Designing a minibinder for an MmcQ-like protein

This site on a bacterial MmcQ-like protein mixes aromatic and aliphatic side chains with lysines and acidic residues, spread mostly over strands and loops. The chemical problem is to cover the oily surface without stripping water from charged groups and leaving them unpaired.

The target sequence: MSKFKIYKKICLMLPESEETYPFGPENCVIKVNDKMFAILDEIEISLKCNPDLALDYREMYEGVKPGYHLNKKHWNTVVLESDVKRKAIVEMIIHSYKCVVGKMPKATREMLLTKLEDQMEFLK

The starting binder, 90 residues long: MKKKSLEEEEKEYTEELKKSAGKSKEALEIINEIKEGAEDMDENVKLLKKLGKYYTLEQVKKMEKLAEKAEGRSLSLNIMLIELKKEAKN

A model of the two together, with the target as the first chain:
């Protein structure tokens, strides 16, 4: 299974996540409550990130770059075939989901974060 | 032999956007808003859809050729080109 397919599946495990192809079949956009939190293809995944943490990731990993043509302060692009290991990419995916959900209205935010927390507890 | 970096690609693409917009104040304002980059990616896509209406398909094809000279087509640039192409005037 390609890294694209692996990370797409991981994104879709997150509560109420939905795959869409608004830019054609080559670019998968994963949304929660109609907001993009991951954009990926076979080569890279672009993810939202806390600004300070985004800078830390770029320093830690050669494979983490600013989100070119995106908001470079809040978005990183991660090269899938790089020094960034699967565990780290999964943590970045979950972080992006939390960043996007964190800006939603309180009721939606609390519901989605509770579902995410329950899901993480189930996997213990 | 070496292809452009993603940073060089971004600069060249932005220059071509501005040249092709000509003297349209509306298009230049939209380009500046996209350059600032909204935290919400969905807002940037809305801006791209508005911007595309100021270009012909021929202009967008020229921008696609600039992207082909890059070190590889970035995911975000591909999204930009697709949205501009959808809205471009004939």
């Amino acid at each position: 299974m390609s890294k694209f397919k692996i990370y797409k599946k991981i994104c879709l495990m997150l509560p109420e996540s939905e795959e869409t192809y608004p830019f054609g079949p080559e670019n998968c956009v994963i949304k929660v409550n109609d907001k993009m939190f991951a954009i990926l293809d076979e080569i890279e995944i672009s993810l939202k990130c806390n600004p300070d943490l985004a800078l830390d990731y770029r320093e830690m990993y050669e494979g983490v770059k600013p989100g070119y043509h995106l908001n470079k302060k809040h978005w990183n692009t991660v090269v899938l075939e790089s020094d960034v290991k699967r565990k780290a990419i999964v943590e970045m995916i979950i972080h992006s989901y939390k960043c996007v959900v964190g800006k939603m209205p309180k009721a939606t935010r609390e519901m989605l974060l509770t579902k995410l927390e329950d899901q993480m507890e189930f996997l213990k | 032999m070496k292809k452009k970096s993603l940073e060089e690609e971004e600069k060249e693409y932005t220059e071509e956007l501005k040249k092709s917009a000509g003297k349209s104040k509306e298009a230049l304002e939209i380009i500046n808003e996209i350059k600032e980059g909204a935290e919400d990616m969905d807002e940037n896509v809305k801006l791209l859809k508005k911007l595309g209406k100021y270009y012909t398909l021929e202009q967008v094809k020229k921008m696609e050729k600039l992207a082909e000279k890059a070190e590889g087509r970035s995911l975000s640039l591909n999204i930009m080109l697709i949205e501009l192409k959808k809205e471009a005037k004939n």

All structures and changes in binding described here are computed predictions, not measurements. Each round mutates the working design, meaning the best binder so far.

1. Could p.Met41Tyr/p.Ile82Leu boost the binder's affinity for the target? No, the pair is predicted to reduce it. A flexible side chain in helix 3 becomes a rigid ring, and a branch point moves in helix 5. Neither version can be placed reliably on the target, so contacts cannot explain the loss or assign it to either mutation. The starting sequence remains the working design.

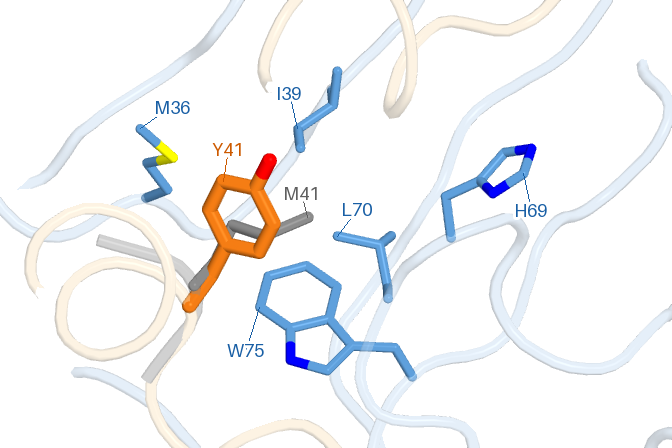
The binder's p.Met41Tyr is shown with the old side chain in gray, the new one in orange, and target Met36, Ile39, His69, Leu70 and Trp75 in blue. The close-ups each come from a single predicted structure, whose polar contacts are dashed; the text goes by what most predictions agree on, which may be fewer bonds.

2. Does p.Leu77Arg make the association less stable? No, the modelled association becomes more stable. The binder now adopts a definite position, with Arg77 of its helix 5 lying against target His69. Arginine's flat, charged tip may suit that polar ring better than leucine does. The mutation joins the working design.

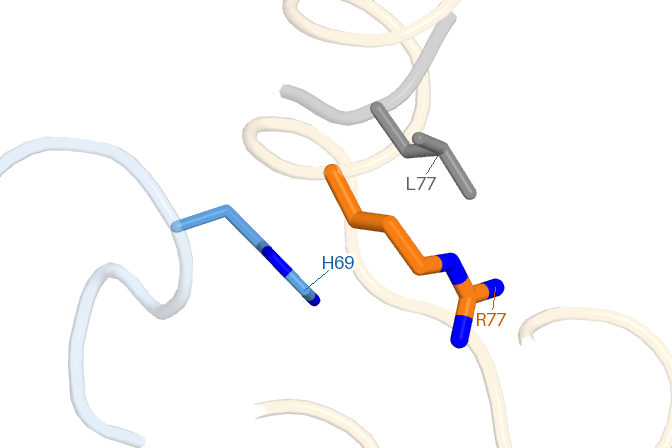
The binder's p.Leu77Arg beside target His69.

3. With p.Ile79Phe, is binding tightened or loosened? Greatly loosened, according to the prediction. Binder Ile79, in helix 5, nestles against target Phe23 and Ile39, whereas the phenylalanine version has no dependable fit. Both side chains are hydrophobic, so the ring's size or shape is probably the trouble. Isoleucine stays.

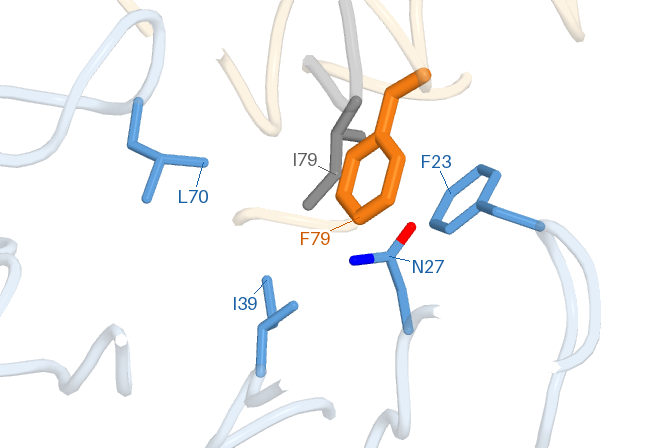
The binder's p.Ile79Phe among target Phe23, Asn27, Ile39 and Leu70.

4. Could p.Ala38Val cost the binder some of its grip? No, the computed grip stays much as before. Either residue in this binder loop hydrogen-bonds through its backbone to target Asn71, which may be why two extra methyl groups matter little. The working design keeps alanine.

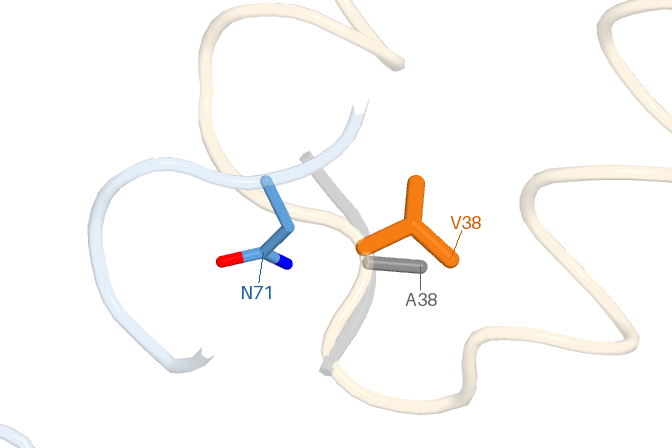
The binder's p.Ala38Val beside target Asn71.

5. True or false: p.Glu83Met weakens binding? False; predicted binding barely shifts. Both side chains reach from helix 5 to target Phe23, and contacts elsewhere are both gained and lost. Removing the charge beside this ring seems insufficient on its own, and methionine is not adopted.

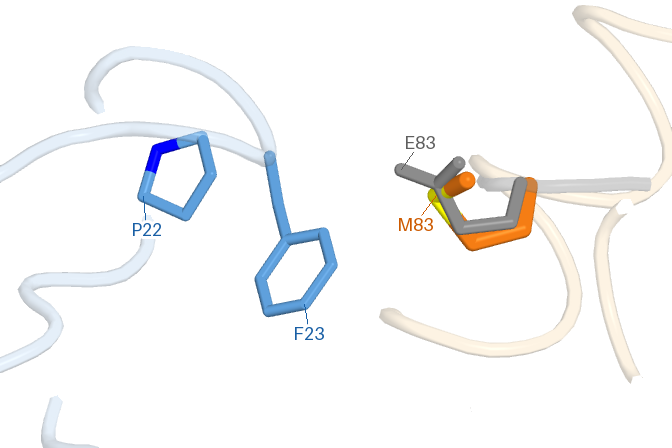
The binder's p.Glu83Met near target Pro22 and Phe23.

6. Could p.Glu9Val boost affinity? No, binding is expected to stay level. Binder Glu9, in helix 1, hydrogen-bonds to target His69, while valine finds no lasting partner. That bond appears dispensable, perhaps because water can replace it. The working design is unchanged.

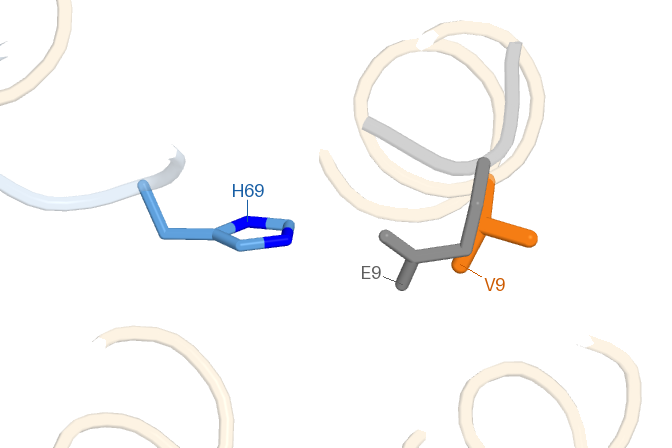
The binder's p.Glu9Val near target His69.

7. Does p.Glu10Arg destabilize the association? Yes, the modelled complex becomes far less stable. From helix 1, binder Glu10 touches target Tyr68, His69 and Lys72, hydrogen-bonding to the histidine's backbone and forming a salt bridge with the lysine. With arginine, no clear binding arrangement emerges, plausibly because two positive charges would face each other. Glutamate stays.

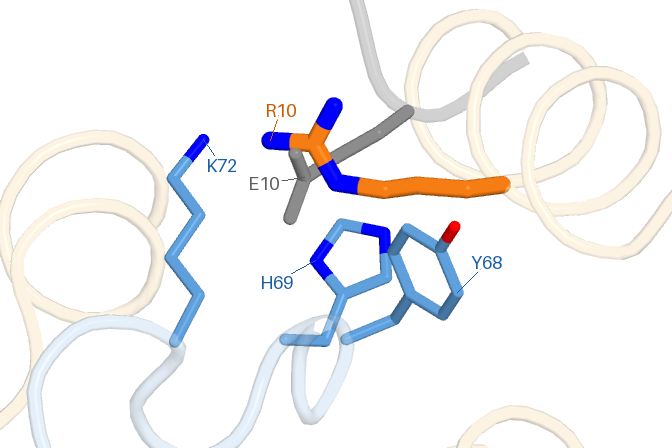
The binder's p.Glu10Arg with target Tyr68, His69 and Lys72.

8. With p.Leu75His, is binding tightened or loosened? Seemingly neither, in the model. Binder Leu75, in helix 5, rests against target Ile39, Leu40, Glu44 and Ile45. Histidine keeps most of that packing and the backbone bond to target Glu44, and adds hydrogen bonds to target Asp41, Ser46 and the Ile39 backbone. These may only offset the cost of burying a polar ring and of losing links elsewhere, to target Lys31 and Lys65. Histidine is not carried forward.

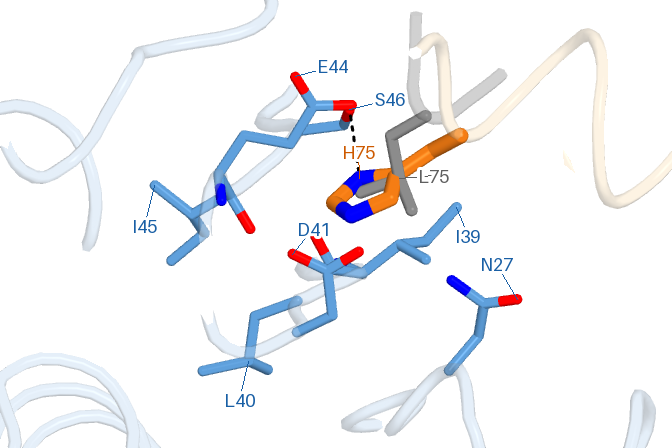
The binder's p.Leu75His among target Ile39, Leu40, Asp41, Glu44, Ile45 and Ser46.

9. Could p.Asp40Pro cost the binder some of its hold? Yes, the predicted hold loosens sharply. Binder Asp40 sits in a loop and forms a salt bridge with target Lys35; the proline version cannot be positioned with any certainty. Proline both removes the charge and restricts the backbone, and either could be responsible. Aspartate stays.

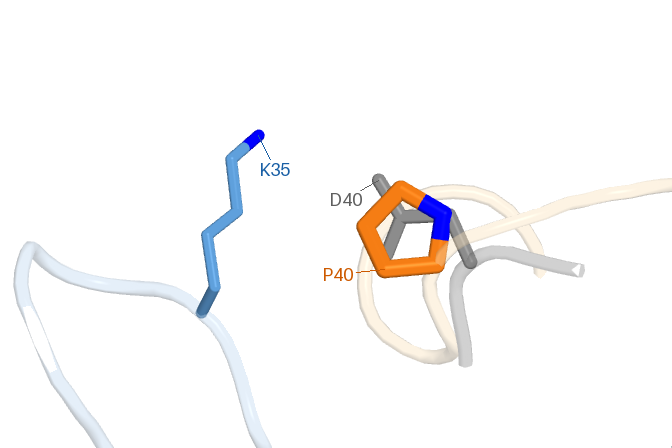
The binder's p.Asp40Pro beside target Lys35.

10. True or false: p.Asp42Trp makes a weaker binder? True, it is predicted to be much weaker. In helix 3, binder Asp42 pairs with the charge of target Lys31, touches target Lys35 and Met36, and hydrogen-bonds to that methionine's backbone. Tryptophan yields no convincing complex, probably because a bulky, neutral ring cannot stand in for a small acid among lysines. The mutation is dropped.

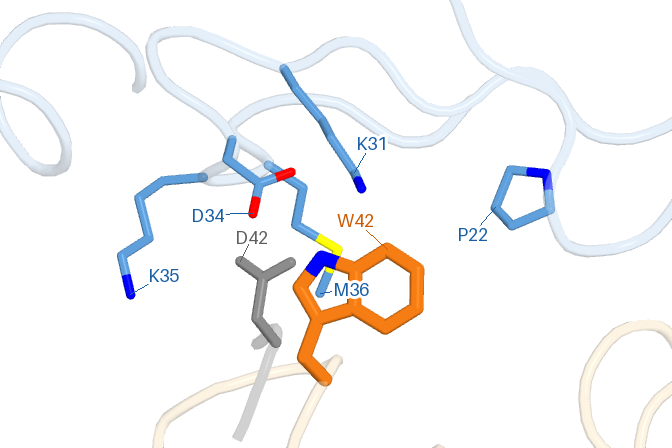
The binder's p.Asp42Trp near target Lys31, Asp34, Lys35 and Met36.

11. Could p.Arg73Val raise affinity? No, computed binding stays about level. Binder Arg73, in a loop, forms a salt bridge with target Asp41, leans on target Ile43 and bonds through its backbone to target Lys65. Valine merely grazes target Glu44, but binder Leu75 gains contact with target Asn27 and Asp41, which may compensate. The working design keeps arginine.

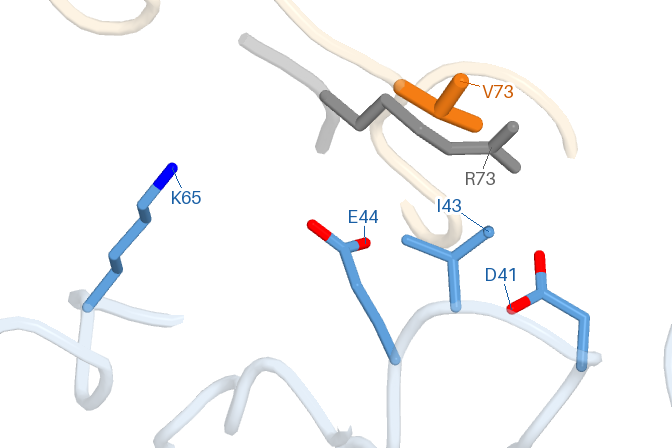
The binder's p.Arg73Val with target Asp41, Ile43, Glu44 and Lys65.

12. Does p.Lys86Trp make the complex less stable? Yes, its predicted stability falls steeply. Binder Lys86, in helix 5, hydrogen-bonds to the backbone of target Pro22, and with tryptophan the binder's placement becomes uncertain. A slender, flexible amine may reach that carbonyl where a rigid ring cannot. Lysine stays.

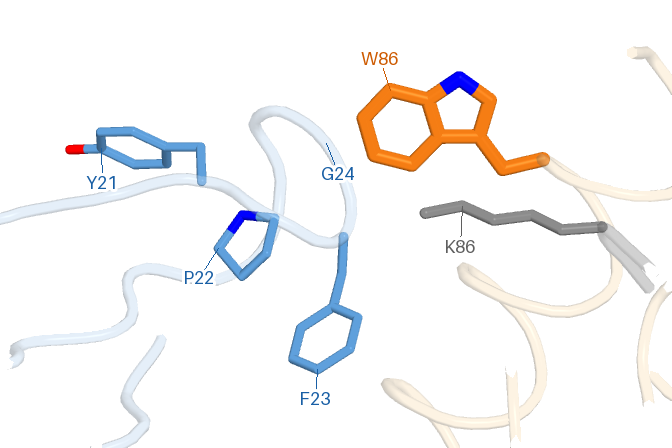
The binder's p.Lys86Trp near target Tyr21, Pro22, Phe23 and Gly24.

13. With p.Tyr13Ile/p.Leu75Ile, is binding tightened or loosened? Greatly tightened, by the look of the model. Binder Ile13, in helix 1, touches target His69 as tyrosine did. Binder Ile75 keeps its backbone bond to target Glu44 and its packing against target Ile39 and Leu40, while its other packing shifts from target Glu44 and Ile45 to Asp41. Elsewhere, binder Ile34, Met41 and Ser76 gain contact with target Leu70, Ile39 and Gly67, respectively. This suggests closer seating overall, though neither mutation can be credited alone. Both enter the working design.

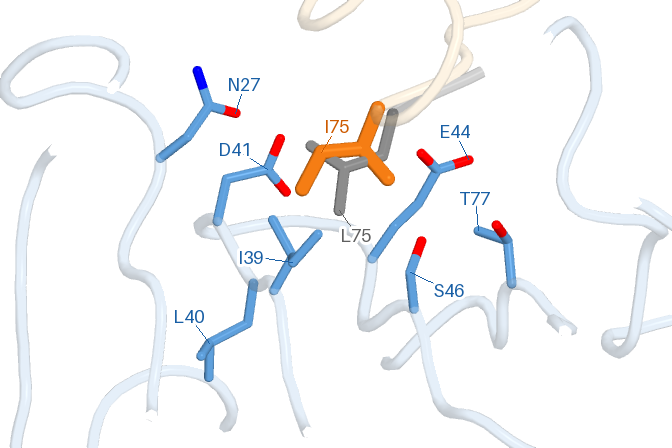
The binder's p.Leu75Ile among target Ile39, Leu40, Asp41 and Glu44.

14. Could p.Glu83Val cost the binder some grip? No, the predicted grip tightens. Valine meets target Phe23 just as glutamate did, and some contacts elsewhere disappear, so contacts alone do not explain the gain. Since methionine made little difference here, valine's compact, branched shape may matter beyond the loss of charge, although the working design has also changed in between. Valine is carried forward.

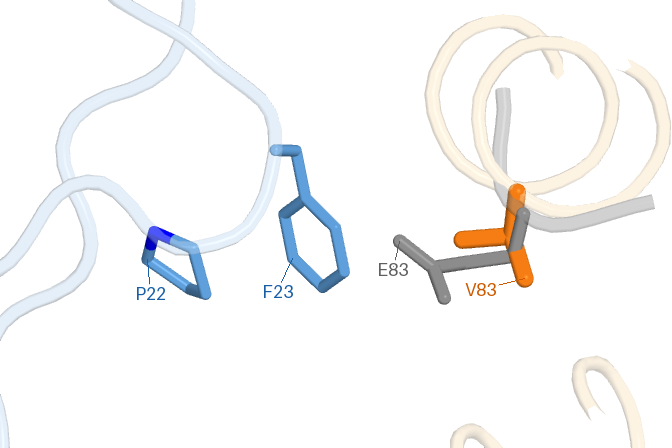
The binder's p.Glu83Val near target Pro22 and Phe23.

15. True or false: p.Arg73Asn/p.Ser76Val weakens binding? True, modelled binding is weaker. At binder position 73, salt bridges to target Asp41 and Glu44 give way to hydrogen bonds. In helix 5, binder Val76 still touches target Gly67 and Leu70, but only rests against target Tyr68, whose backbone accepted a hydrogen bond from serine. Either loss could outweigh the contacts regained with target Met36 and Trp75. Neither mutation is kept.

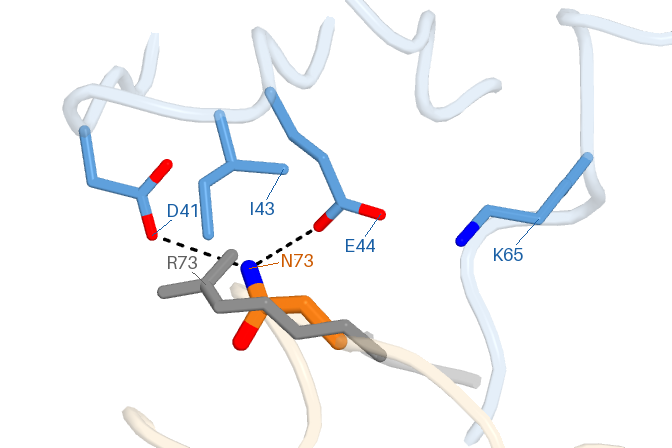
The binder's p.Arg73Asn with target Asp41, Ile43, Glu44 and Lys65.

16. Could p.Glu29Asp boost binding? No, it is expected to stay level. Neither acid at this helix 2 position makes sustained contact with the target, so shortening the side chain presumably matters little. The working design keeps glutamate.

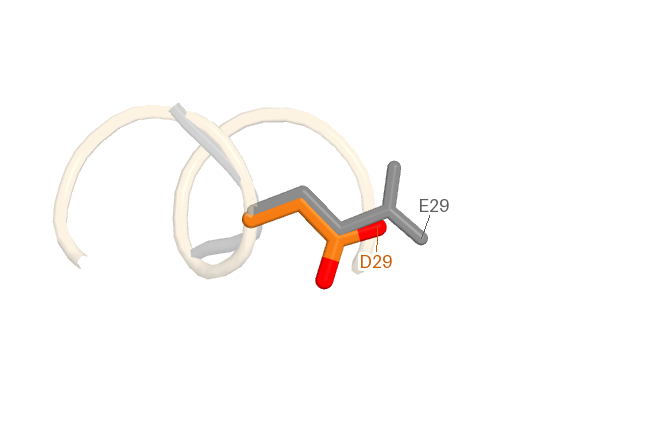
The binder's p.Glu29Asp, with no target residue close enough to be drawn.

17. Does p.Glu9Val/p.Ile75Gln make the association less stable? Yes, computed stability drops. Binder position 9 loses only a glancing touch on target His69. Binder Gln75 gives up packing against target Leu40 and Asp41 while hydrogen-bonding to target Asp41, Ser46 and the backbones of Ile39 and Glu44. Binder Glu10 also loses some of its contact with target His69 and Lys72. The level result of round 6 points toward glutamine as the cause, though it comes from an earlier working design. As with histidine, extra hydrogen bonds seem to offer no advantage over hydrocarbon packing here. The pair is set aside.

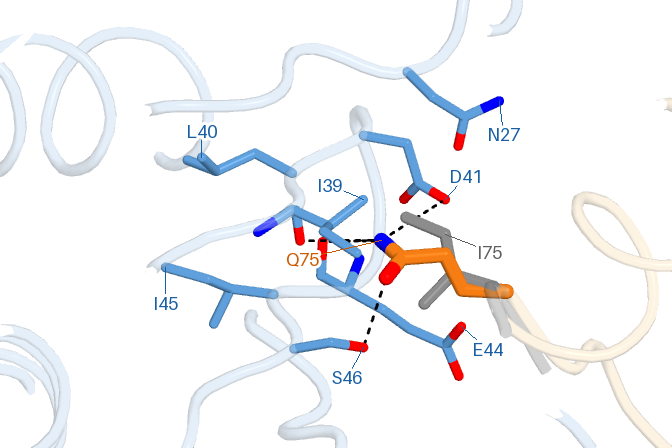
The binder's p.Ile75Gln among target Ile39, Leu40, Asp41, Glu44 and Ser46.

The best design overall is that of round 14. It carries p.Tyr13Ile/p.Leu75Ile/p.Leu77Arg/p.Glu83Val, has a confidently modelled interface, and is predicted to bind far better than the start.

Its sequence: MKKKSLEEEEKEITEELKKSAGKSKEALEIINEIKEGAEDMDENVKLLKKLGKYYTLEQVKKMEKLAEKAEGRSISRNIMLIVLKKEAKN

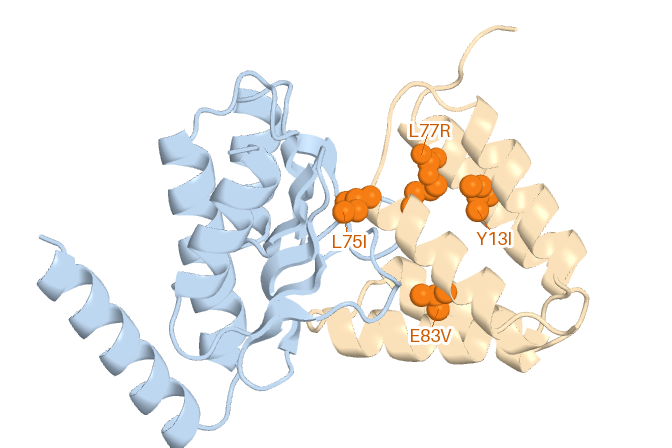
The whole final complex, with the target in pale blue, the binder in pale orange and the side chains that differ from the start as orange spheres.

What does this target want from a binder? The predictions favor compact, branched hydrocarbons along helix 5: binder Ile75 against target Ile39 and Leu40, and binder Ile79 and Val83 against target Phe23. Beside target His69 they favor binder Arg77, along with Ile13, whose benefit is seen only in combination with Ile75.

Around this core, the predictions favor acids facing the target's lysines, with binder Glu10 at target Lys72 and binder Asp40 and Asp42 near target Lys35. They also favor keeping binder Lys86, although its backbone bond is absent from the final model, and more tentatively Arg73 and Ser76, since losing that arginine alone is tolerated in round 11.

The changes to avoid in the binder are large aromatic rings at positions 42, 79 and 86, a positive charge at 10, proline at 40 and probably glutamine at 75. On this surface, matching shape and charge appears to do more for predicted binding than adding hydrogen bonds.